# Swapping residues in an antibody against an Enterococcus monooxygenase

The target is an antibiotic biosynthesis monooxygenase from Enterococcus, or possibly one domain of it.

Target sequence: MYIRTVAFDVRPEGKDIFYKKIAKDVASMKEFEGCLATEAWLAETKKSVTFQLVSKWQEKKHFQAWLKRPEHLQKHRDAHRAEKEGQEKPSIVLSKTSQEFSLITE

Starting antibody Fv, with heavy and light chains each numbered sequentially: VH: QITLKESGPTLVKPTQTLTLTCTFSGFSLDKPGISLSWIRQPPGKALEWLASINRYDYEVNNPSLKSRLTVTKDTSKNQVVLTMTNMDPVDTATYYCARVKKGFNGTRYMDVWGQGTLVTVSS VL: DIQMTQSPSSLSTSVGDRVTITCRASQGIRNNVAWYQQKPGKAPKLLIYAASRLQSGVASRFSGSGSGTDFTFTISSLQPEDVATYFCQQTRYFPRTFGQGTKLEIK

Modelled complex:
Amino acid sequence: MYIRTVAFDVRPEGKDIFYKKIAKDVASMKEFEGCLATEAWLAETKKSVTFQLVSKWQEKKHFQAWLKRPEHLQKHRDAHRAEKEGQEKPSIVLSKTSQEFSLITE
Amino acid sequence: QITLKESGPTLVKPTQTLTLTCTFSGFSLDKPGISLSWIRQPPGKALEWLASINRYDYEVNNPSLKSRLTVTKDTSKNQVVLTMTNMDPVDTATYYCARVKKGFNGTRYMDVWGQGTLVTVSS
Amino acid sequence: DIQMTQSPSSLSTSVGDRVTITCRASQGIRNNVAWYQQKPGKAPKLLIYAASRLQSGVASRFSGSGSGTDFTFTISSLQPEDVATYFCQQTRYFPRTFGQGTKLEIK
């Protein structure tokens, strides 16, 4: 069993936009084959909003397949094109921390 | 009304490749929580799950048969195709396709099945 | 792989009797069980999903219960049209696996 965590620290003014992104990612994980559970947690300070995403998968390959889904790849291509054209700079994400774990008890 | 129907050869020789087509109507594989599975049943024996394919073209195969199985879909034709290589007499079975639906708490189940097609593998 | 062990393998009983079929998973699968009915020469038909949820259009005499590893399927009052083989399936882990079946007949 494969556990993946991702923590995003975002600017307070980006809270609502990023909330919608996280909610969409959680929904798409829950529908994806091999996903056993997913949830997201939120913590706020004056300086930042932290979104902690936790997902549990039968195997790592199922998570990797979710990462490579067409919708995710299209968003990556669109962001890369916008950055190359100088039209958009990501400004709301302060940091991203990822960890992976194996389950030792169930 | 939701329907699925399996089509393809009913007799193949050992070592040949089997290609089966599932043609469906009344639903779309593009909907969240919908996927399609292939299942087989040897005469008088238990059902064996073979593979599933989701709306993202992600295929999951039974590990005991993974190197022999390929599942593809053609959404323009409402078809899903199973290819199974190196057929052997032990692969003689009725082959089904079924719609997989996600229910409460993420539980999946096969709510609509095709009628099945018997494939006999003999020399 | 998760093994699903059904009991009994066959059963012969009378119209109107209560029928109980059990299914045991080799490890915890929460409520990720479906029950299917299969008549000779026909495709399986879904009766119960999520261990206890009755599929739409299925008679209320069919029911299911259980969680974890031990699951029960019940026909409250057997009807002649219920002669079939019944299968459980686990849906939590890949590969998806089925019980070996319970053949139900009427005396």

Every structure and binding outcome here is a computed prediction, and none comes from an experiment.

1. What is the expected effect of heavy D30S and heavy Y109R on binding? Together they are expected to enhance it, and both are carried forward as the current lead. Heavy position 30 sits in CDR-H1 and heavy 109 in CDR-H3, and neither keeps a steady contact with the target before or after. Elsewhere, heavy V60 settles against target E33, while heavy S35 loses its hydrogen bond to that glutamate. Removing an acid and adding a base makes the antibody more positive, which may suit a site containing target E31 and E33. The contacts offer no clear explanation, though, and neither swap can take the credit alone.

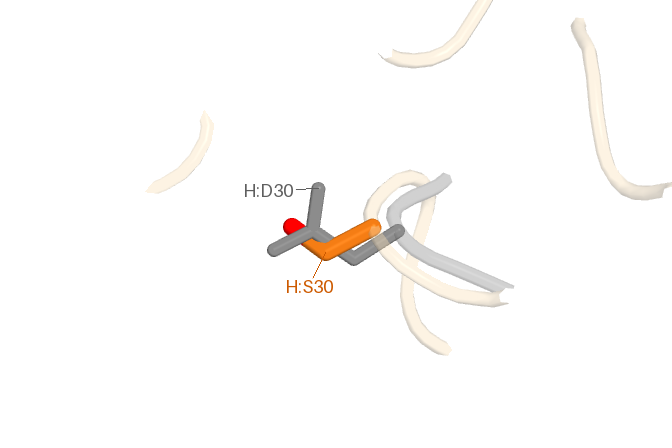
Heavy D30S, with no target residue near enough to draw; close-ups show the old side chain in gray, the new one in orange and any target residues in blue. These views use one predicted model apiece and draw its polar contacts as dashes; a bond that most other predictions lack is treated as absent in the text.

2. Is binding diminished in the heavy G106L variant? No, it is predicted to stay about the same, and the current lead is kept. The CDR-H3 glycine has no lasting contact, whereas leucine reaches target K30, C35 and L36. Heavy R108 also gains a hydrogen bond to the backbone of target K30, and light R96 forms a salt bridge with target E33. However, heavy N54 and heavy Y58 both let go of target E33, so the gains and losses may simply cancel.

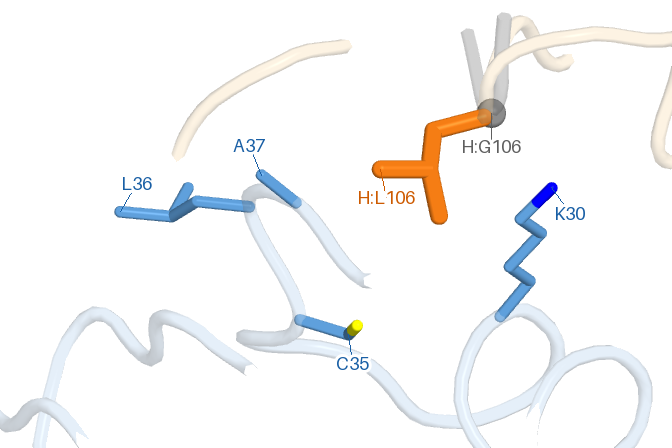
Heavy G106L beside target K30, C35, L36 and A37.

3. Is heavy Y56V favourable or unfavourable for binding? Strongly unfavourable, by prediction. In the current lead, this CDR-H2 tyrosine rests against target F32, R69 and P70, all of which can offer good packing surfaces to an aromatic ring. With valine, the antibody cannot be placed on the target with confidence, so there are no new contacts to read. Valine is hydrophobic, but probably too short to cover the same patch.

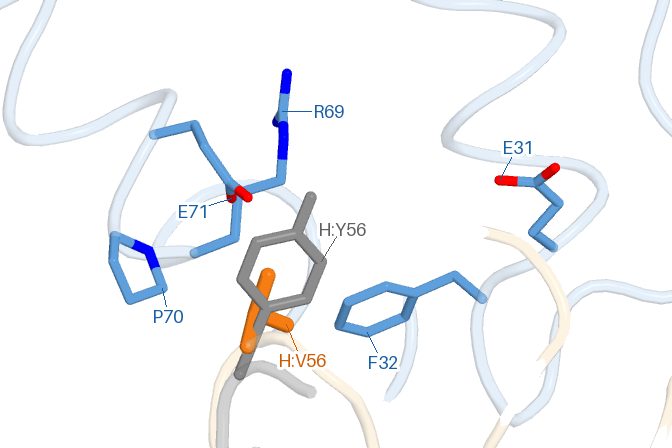
Heavy Y56V with target E31, F32, R69, P70 and E71.

4. Does the heavy Y56K variant bind better or worse than the current lead? Far worse; predicted binding drops sharply. Lysine has the reach that valine lacks, yet it also leaves the complex without a reliable structure. A flexible chain is probably a poor substitute for a flat ring against target F32 and P70, and its positive charge may be unwelcome near target R69.

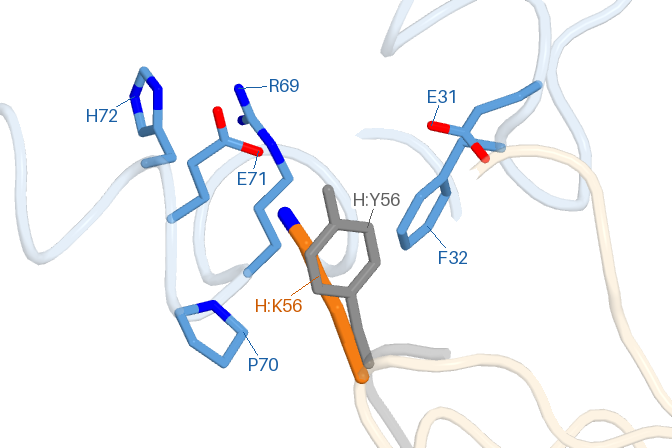
Heavy Y56K, laid onto the earlier design's pose, near target F32, R69, P70 and their neighbours.

5. Heavy N54K with heavy V60R: good idea or bad idea for binding? A bad idea, with a large predicted drop. Both original CDR-H2 residues touch target E33 in its loop, and the asparagine also hydrogen bonds to it. Two positive side chains near a glutamate look attractive on paper, but no trustworthy binding arrangement emerges. They may be too long for the space, or repel each other, and this round cannot separate their effects.

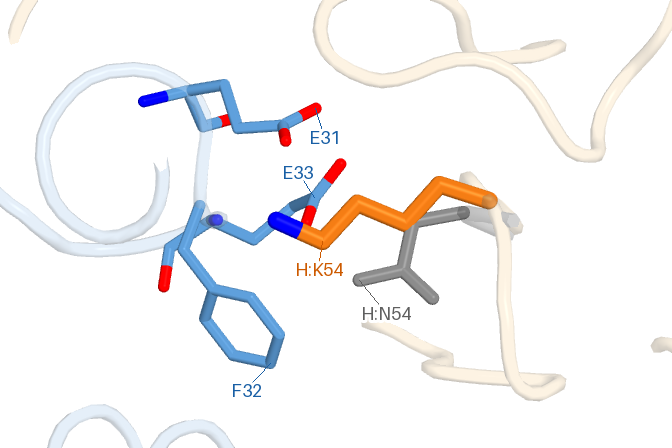
Heavy N54K, overlaid on the earlier design's pose, with target E31, F32 and E33.

6. Are heavy R108F and light F94G expected to increase affinity? No; a large decrease is expected. Heavy R108, in CDR-H3, hydrogen bonds to the backbone of target E31. Light F94, in CDR-L3, lies against target E33 and G34, and its backbone hydrogen bonds to target Q58. The pair of swaps removes a hydrogen bond donor from one chain and a ring from the other, and the antibody's position becomes uncertain. From this round alone, either loss could be responsible.

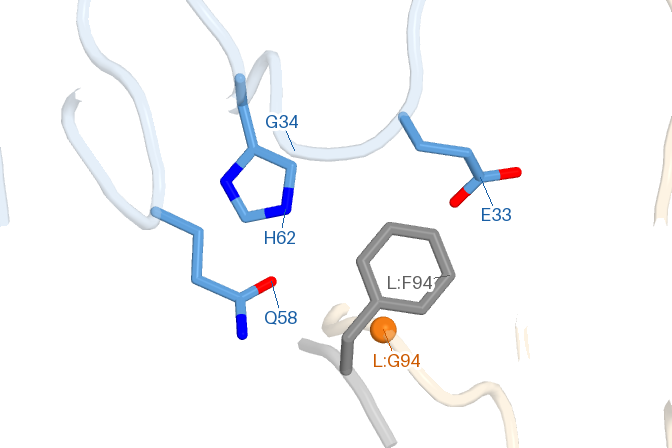
Light F94G with target E33, G34, Q58 and H62.

7. What effect should heavy S35A and heavy K102D have on binding? Essentially none is expected, and neither is kept. Heavy S35 in CDR-H1 only grazes target E33, and alanine has no steady contact. In CDR-H3, aspartate sits against target E31 as the lysine does, despite the reversed charge. Heavy Y56 picks up target S28, heavy F104 meets target K30, and light R96 forms a salt bridge with target E33, while heavy N54 and Y58 lose that glutamate. The lysine's charge appears dispensable here, although the rearranged contacts could hide a cost.

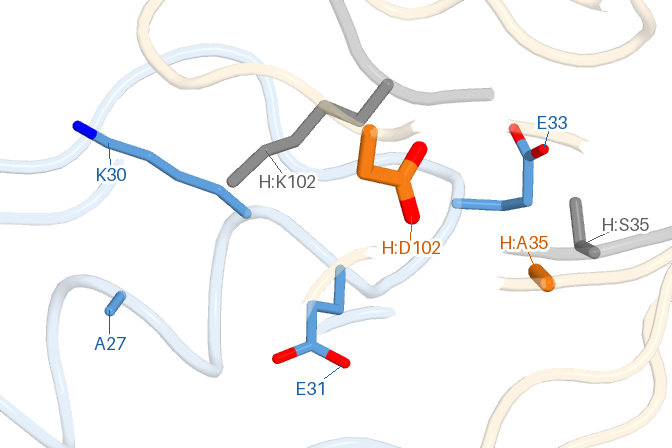
Heavy K102D and heavy S35A with target A27, K30, E31 and E33.

8. Is binding diminished by light F94G alone? Yes, the prediction is that it is greatly diminished. Even with heavy R108 intact, no dependable complex forms, so this swap is enough to account for the result of round 6. Glycine could in principle keep the backbone hydrogen bond to target Q58, but it has nothing to lay against target E33 and G34. The likely cost is the missing ring, perhaps along with a floppier CDR-L3.

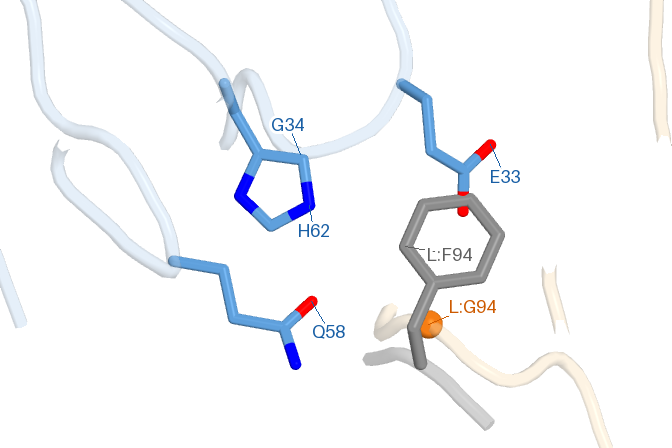
Light F94G as a single swap, beside target E33, G34, Q58 and H62.

9. Does heavy N54Y count as favourable or unfavourable? Unfavourable, by a wide predicted margin. The compact asparagine hydrogen bonds to target E33, while the tyrosine variant finds no convincing fit. That bond disappears in rounds 2 and 7 with little net effect, so its loss alone may not explain the drop. Crowding is a plausible reason, and would also fit the lysine in round 5.

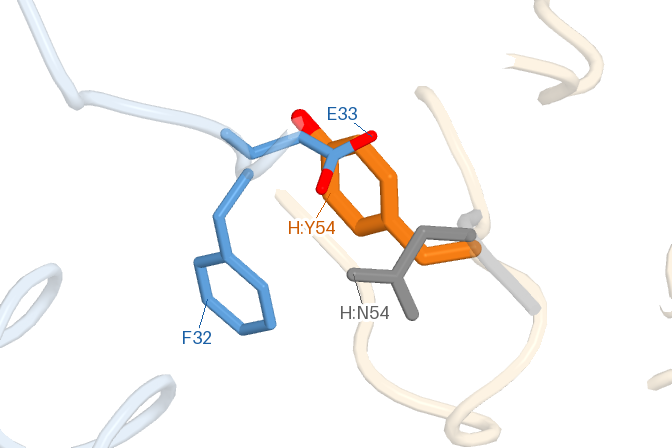
Heavy N54Y, placed on the earlier design's pose, next to target F32 and E33.

10. Would a heavy Y58L variant bind better or worse than the current lead? Much worse, according to the prediction. This CDR-H2 tyrosine spans two parts of the target, touching F32 and E33 in a loop and H62 and A65 in a helix. With leucine, the binding mode is unresolved. A smaller, branched side chain probably cannot bridge both surfaces as the broad ring does.

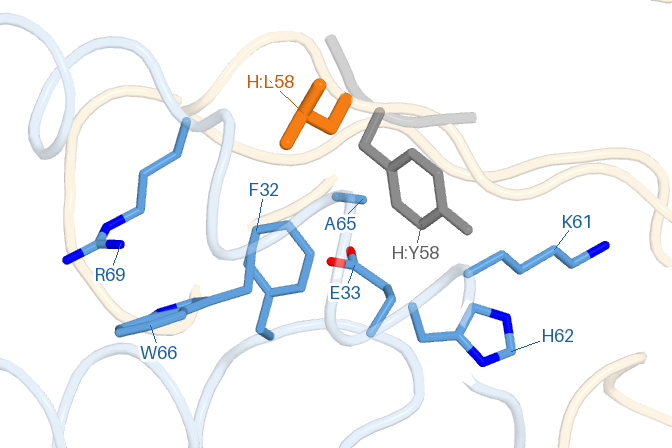
Heavy Y58L among target residues including F32, E33, H62 and A65.

11. How about heavy R55T: good idea or bad idea? Bad idea; computed binding falls steeply. Heavy R55, in CDR-H2, makes a salt bridge with target E31, a helix residue just before the loop. Threonine is short and neutral, and the variant has no well-defined placement. The likely reason is that it can neither reach the glutamate nor balance its charge.

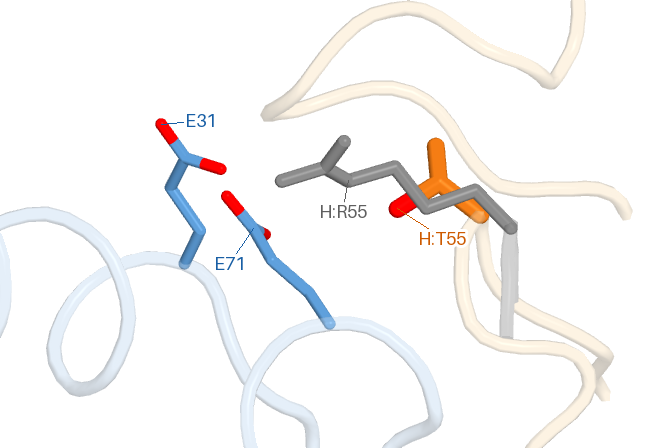
Heavy R55T with target E31 and E71.

12. Is light Y93W expected to increase affinity? No; a decrease is expected, and the tyrosine stays. This CDR-L3 residue lies against target L36 and Q58, and tryptophan keeps both while adding target M1. Heavy R108 gains a hydrogen bond to the backbone of target K30, and light R96 forms a salt bridge with target E33, as heavy N54 and Y58 release it. The same shifts accompany a neutral result in round 2, so the contacts do not readily explain this decline. Touching more of the target does not guarantee a better fit.

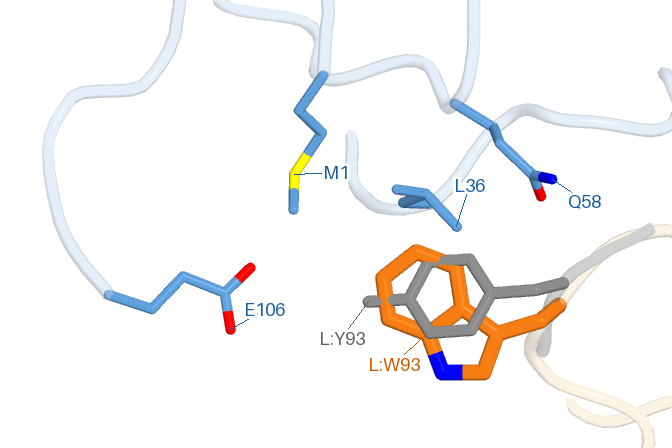
Light Y93W with target M1, L36, Q58 and E106.

13. What is heavy Y56E expected to do to binding? It is expected to diminish it greatly. Glutamate could in principle pair with target R69, but it gives up the ring that covers target F32, R69 and P70, and no credible pose results. Hydrophobic, positive and negative replacements all fare badly here, which suggests that the tyrosine's size and aromatic shape are what matter.

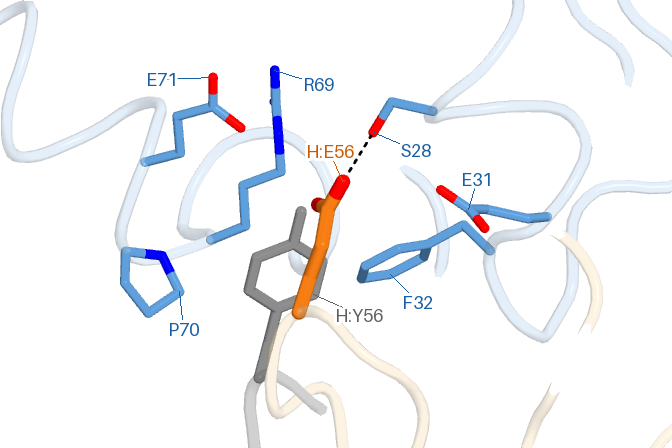
Heavy Y56E amid target residues including E31, F32, R69 and P70.

14. Does heavy R55N diminish binding? Yes, the modelled loss is severe. Asparagine can donate hydrogen bonds, but cannot reproduce the salt bridge to target E31, and the complex is again too uncertain to inspect. Taken with threonine, this suggests that polarity alone is insufficient. The position seems to need arginine's charge, its length, or both.

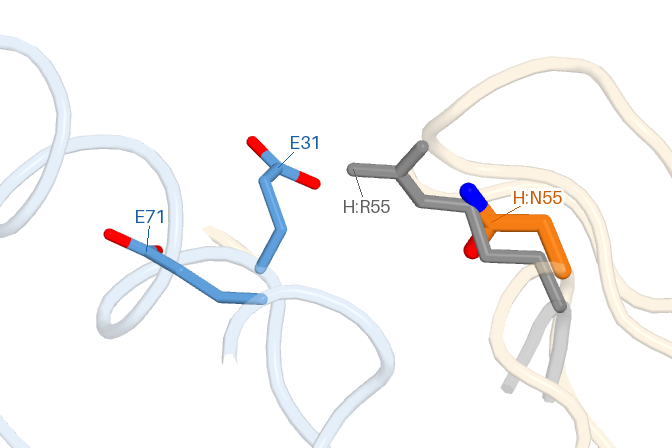
Heavy R55N with target E31 and E71.

15. Is heavy R108Y favourable or unfavourable for binding? Favourable in the prediction, and it joins the current lead. The arginine's hydrogen bond to the backbone of target E31 goes, and tyrosine makes no persistent target contact of its own. Nearby, heavy F104 comes to rest against target K30. The benefit may be indirect, with tyrosine helping CDR-H3 adopt a shape that brings the phenylalanine ring to the lysine's hydrocarbon stem.

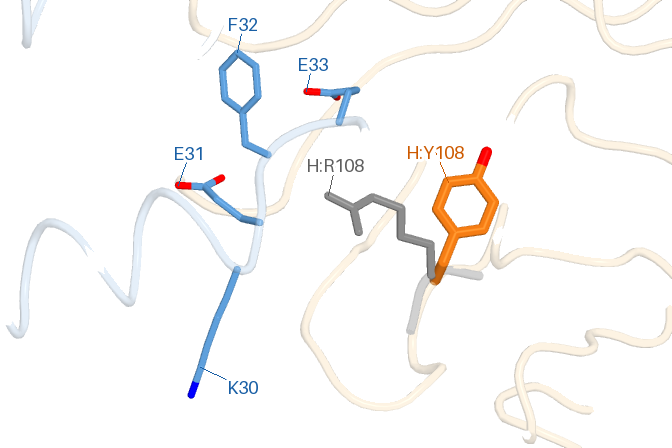
Heavy R108Y with target K30, E31, F32 and E33.

16. Does the heavy G103K variant bind better or worse than the current lead? Better; predicted binding improves, and the swap is kept. This CDR-H3 glycine just brushes target K30, and lysine makes similarly faint contact with target A27, K30 and E31. Such light touches do not explain the gain. Replacing glycine may steady the loop, or the added charge may complement the target's nearby glutamates.

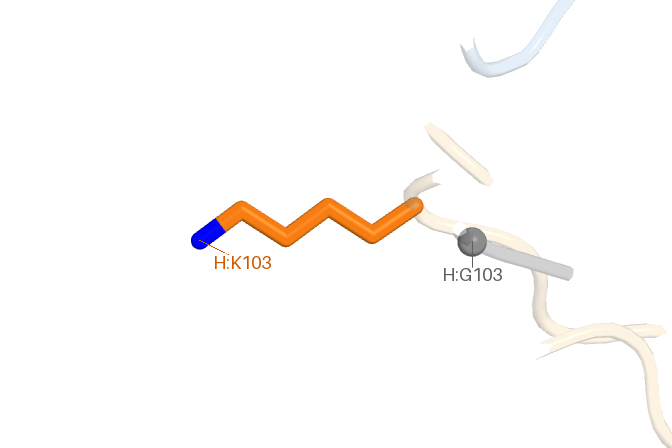
Heavy G103K, with no target residue close enough to be drawn.

The best design overall is the lead after round 16, carrying heavy D30S, G103K, R108Y and Y109R with an unchanged light chain. It is predicted to bind far better than the starting antibody, though confidence in its modelled interface is only moderate.

Final sequence: VH: QITLKESGPTLVKPTQTLTLTCTFSGFSLSKPGISLSWIRQPPGKALEWLASINRYDYEVNNPSLKSRLTVTKDTSKNQVVLTMTNMDPVDTATYYCARVKKKFNGTYRMDVWGQGTLVTVSS VL: DIQMTQSPSSLSTSVGDRVTITCRASQGIRNNVAWYQQKPGKAPKLLIYAASRLQSGVASRFSGSGSGTDFTFTISSLQPEDVATYFCQQTRYFPRTFGQGTKLEIK

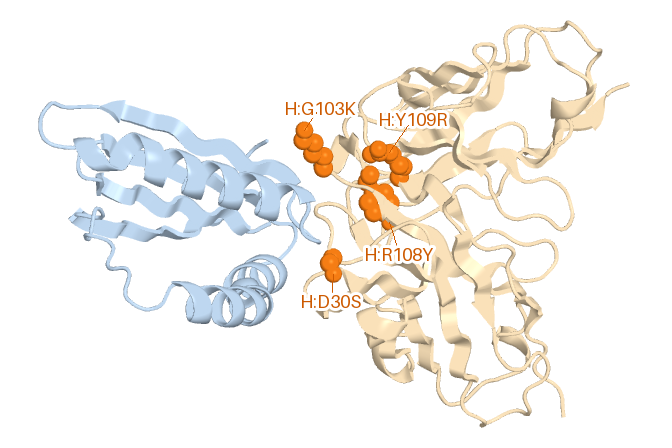
The whole final complex, with the target in pale blue, the antibody in pale orange and the side chains that differ from the start as orange spheres.

For this target, the predictions favour preserving the grip around target E31 to G34. In CDR-H2, that means a compact polar residue at heavy 54 facing target E33, an arginine at heavy 55 for target E31, and tyrosine rings at heavy 56 and 58 against target F32 and the adjacent helix. In CDR-L3, they favour phenylalanine at light 94 against target E33 and G34, and tyrosine over tryptophan at light 93 beside target L36 and Q58.

The predicted gains come from the margins, mostly in CDR-H3: lysine at heavy 103, tyrosine at heavy 108, and the pairing of heavy S30 with heavy R109, all with little or no direct target contact. The predictions argue against trading the central rings for nonaromatic side chains, replacing heavy R55 with a short neutral residue, or putting a large one at heavy 54. They also give no reason to trust a swap merely because it adds contacts or places an opposite charge nearby.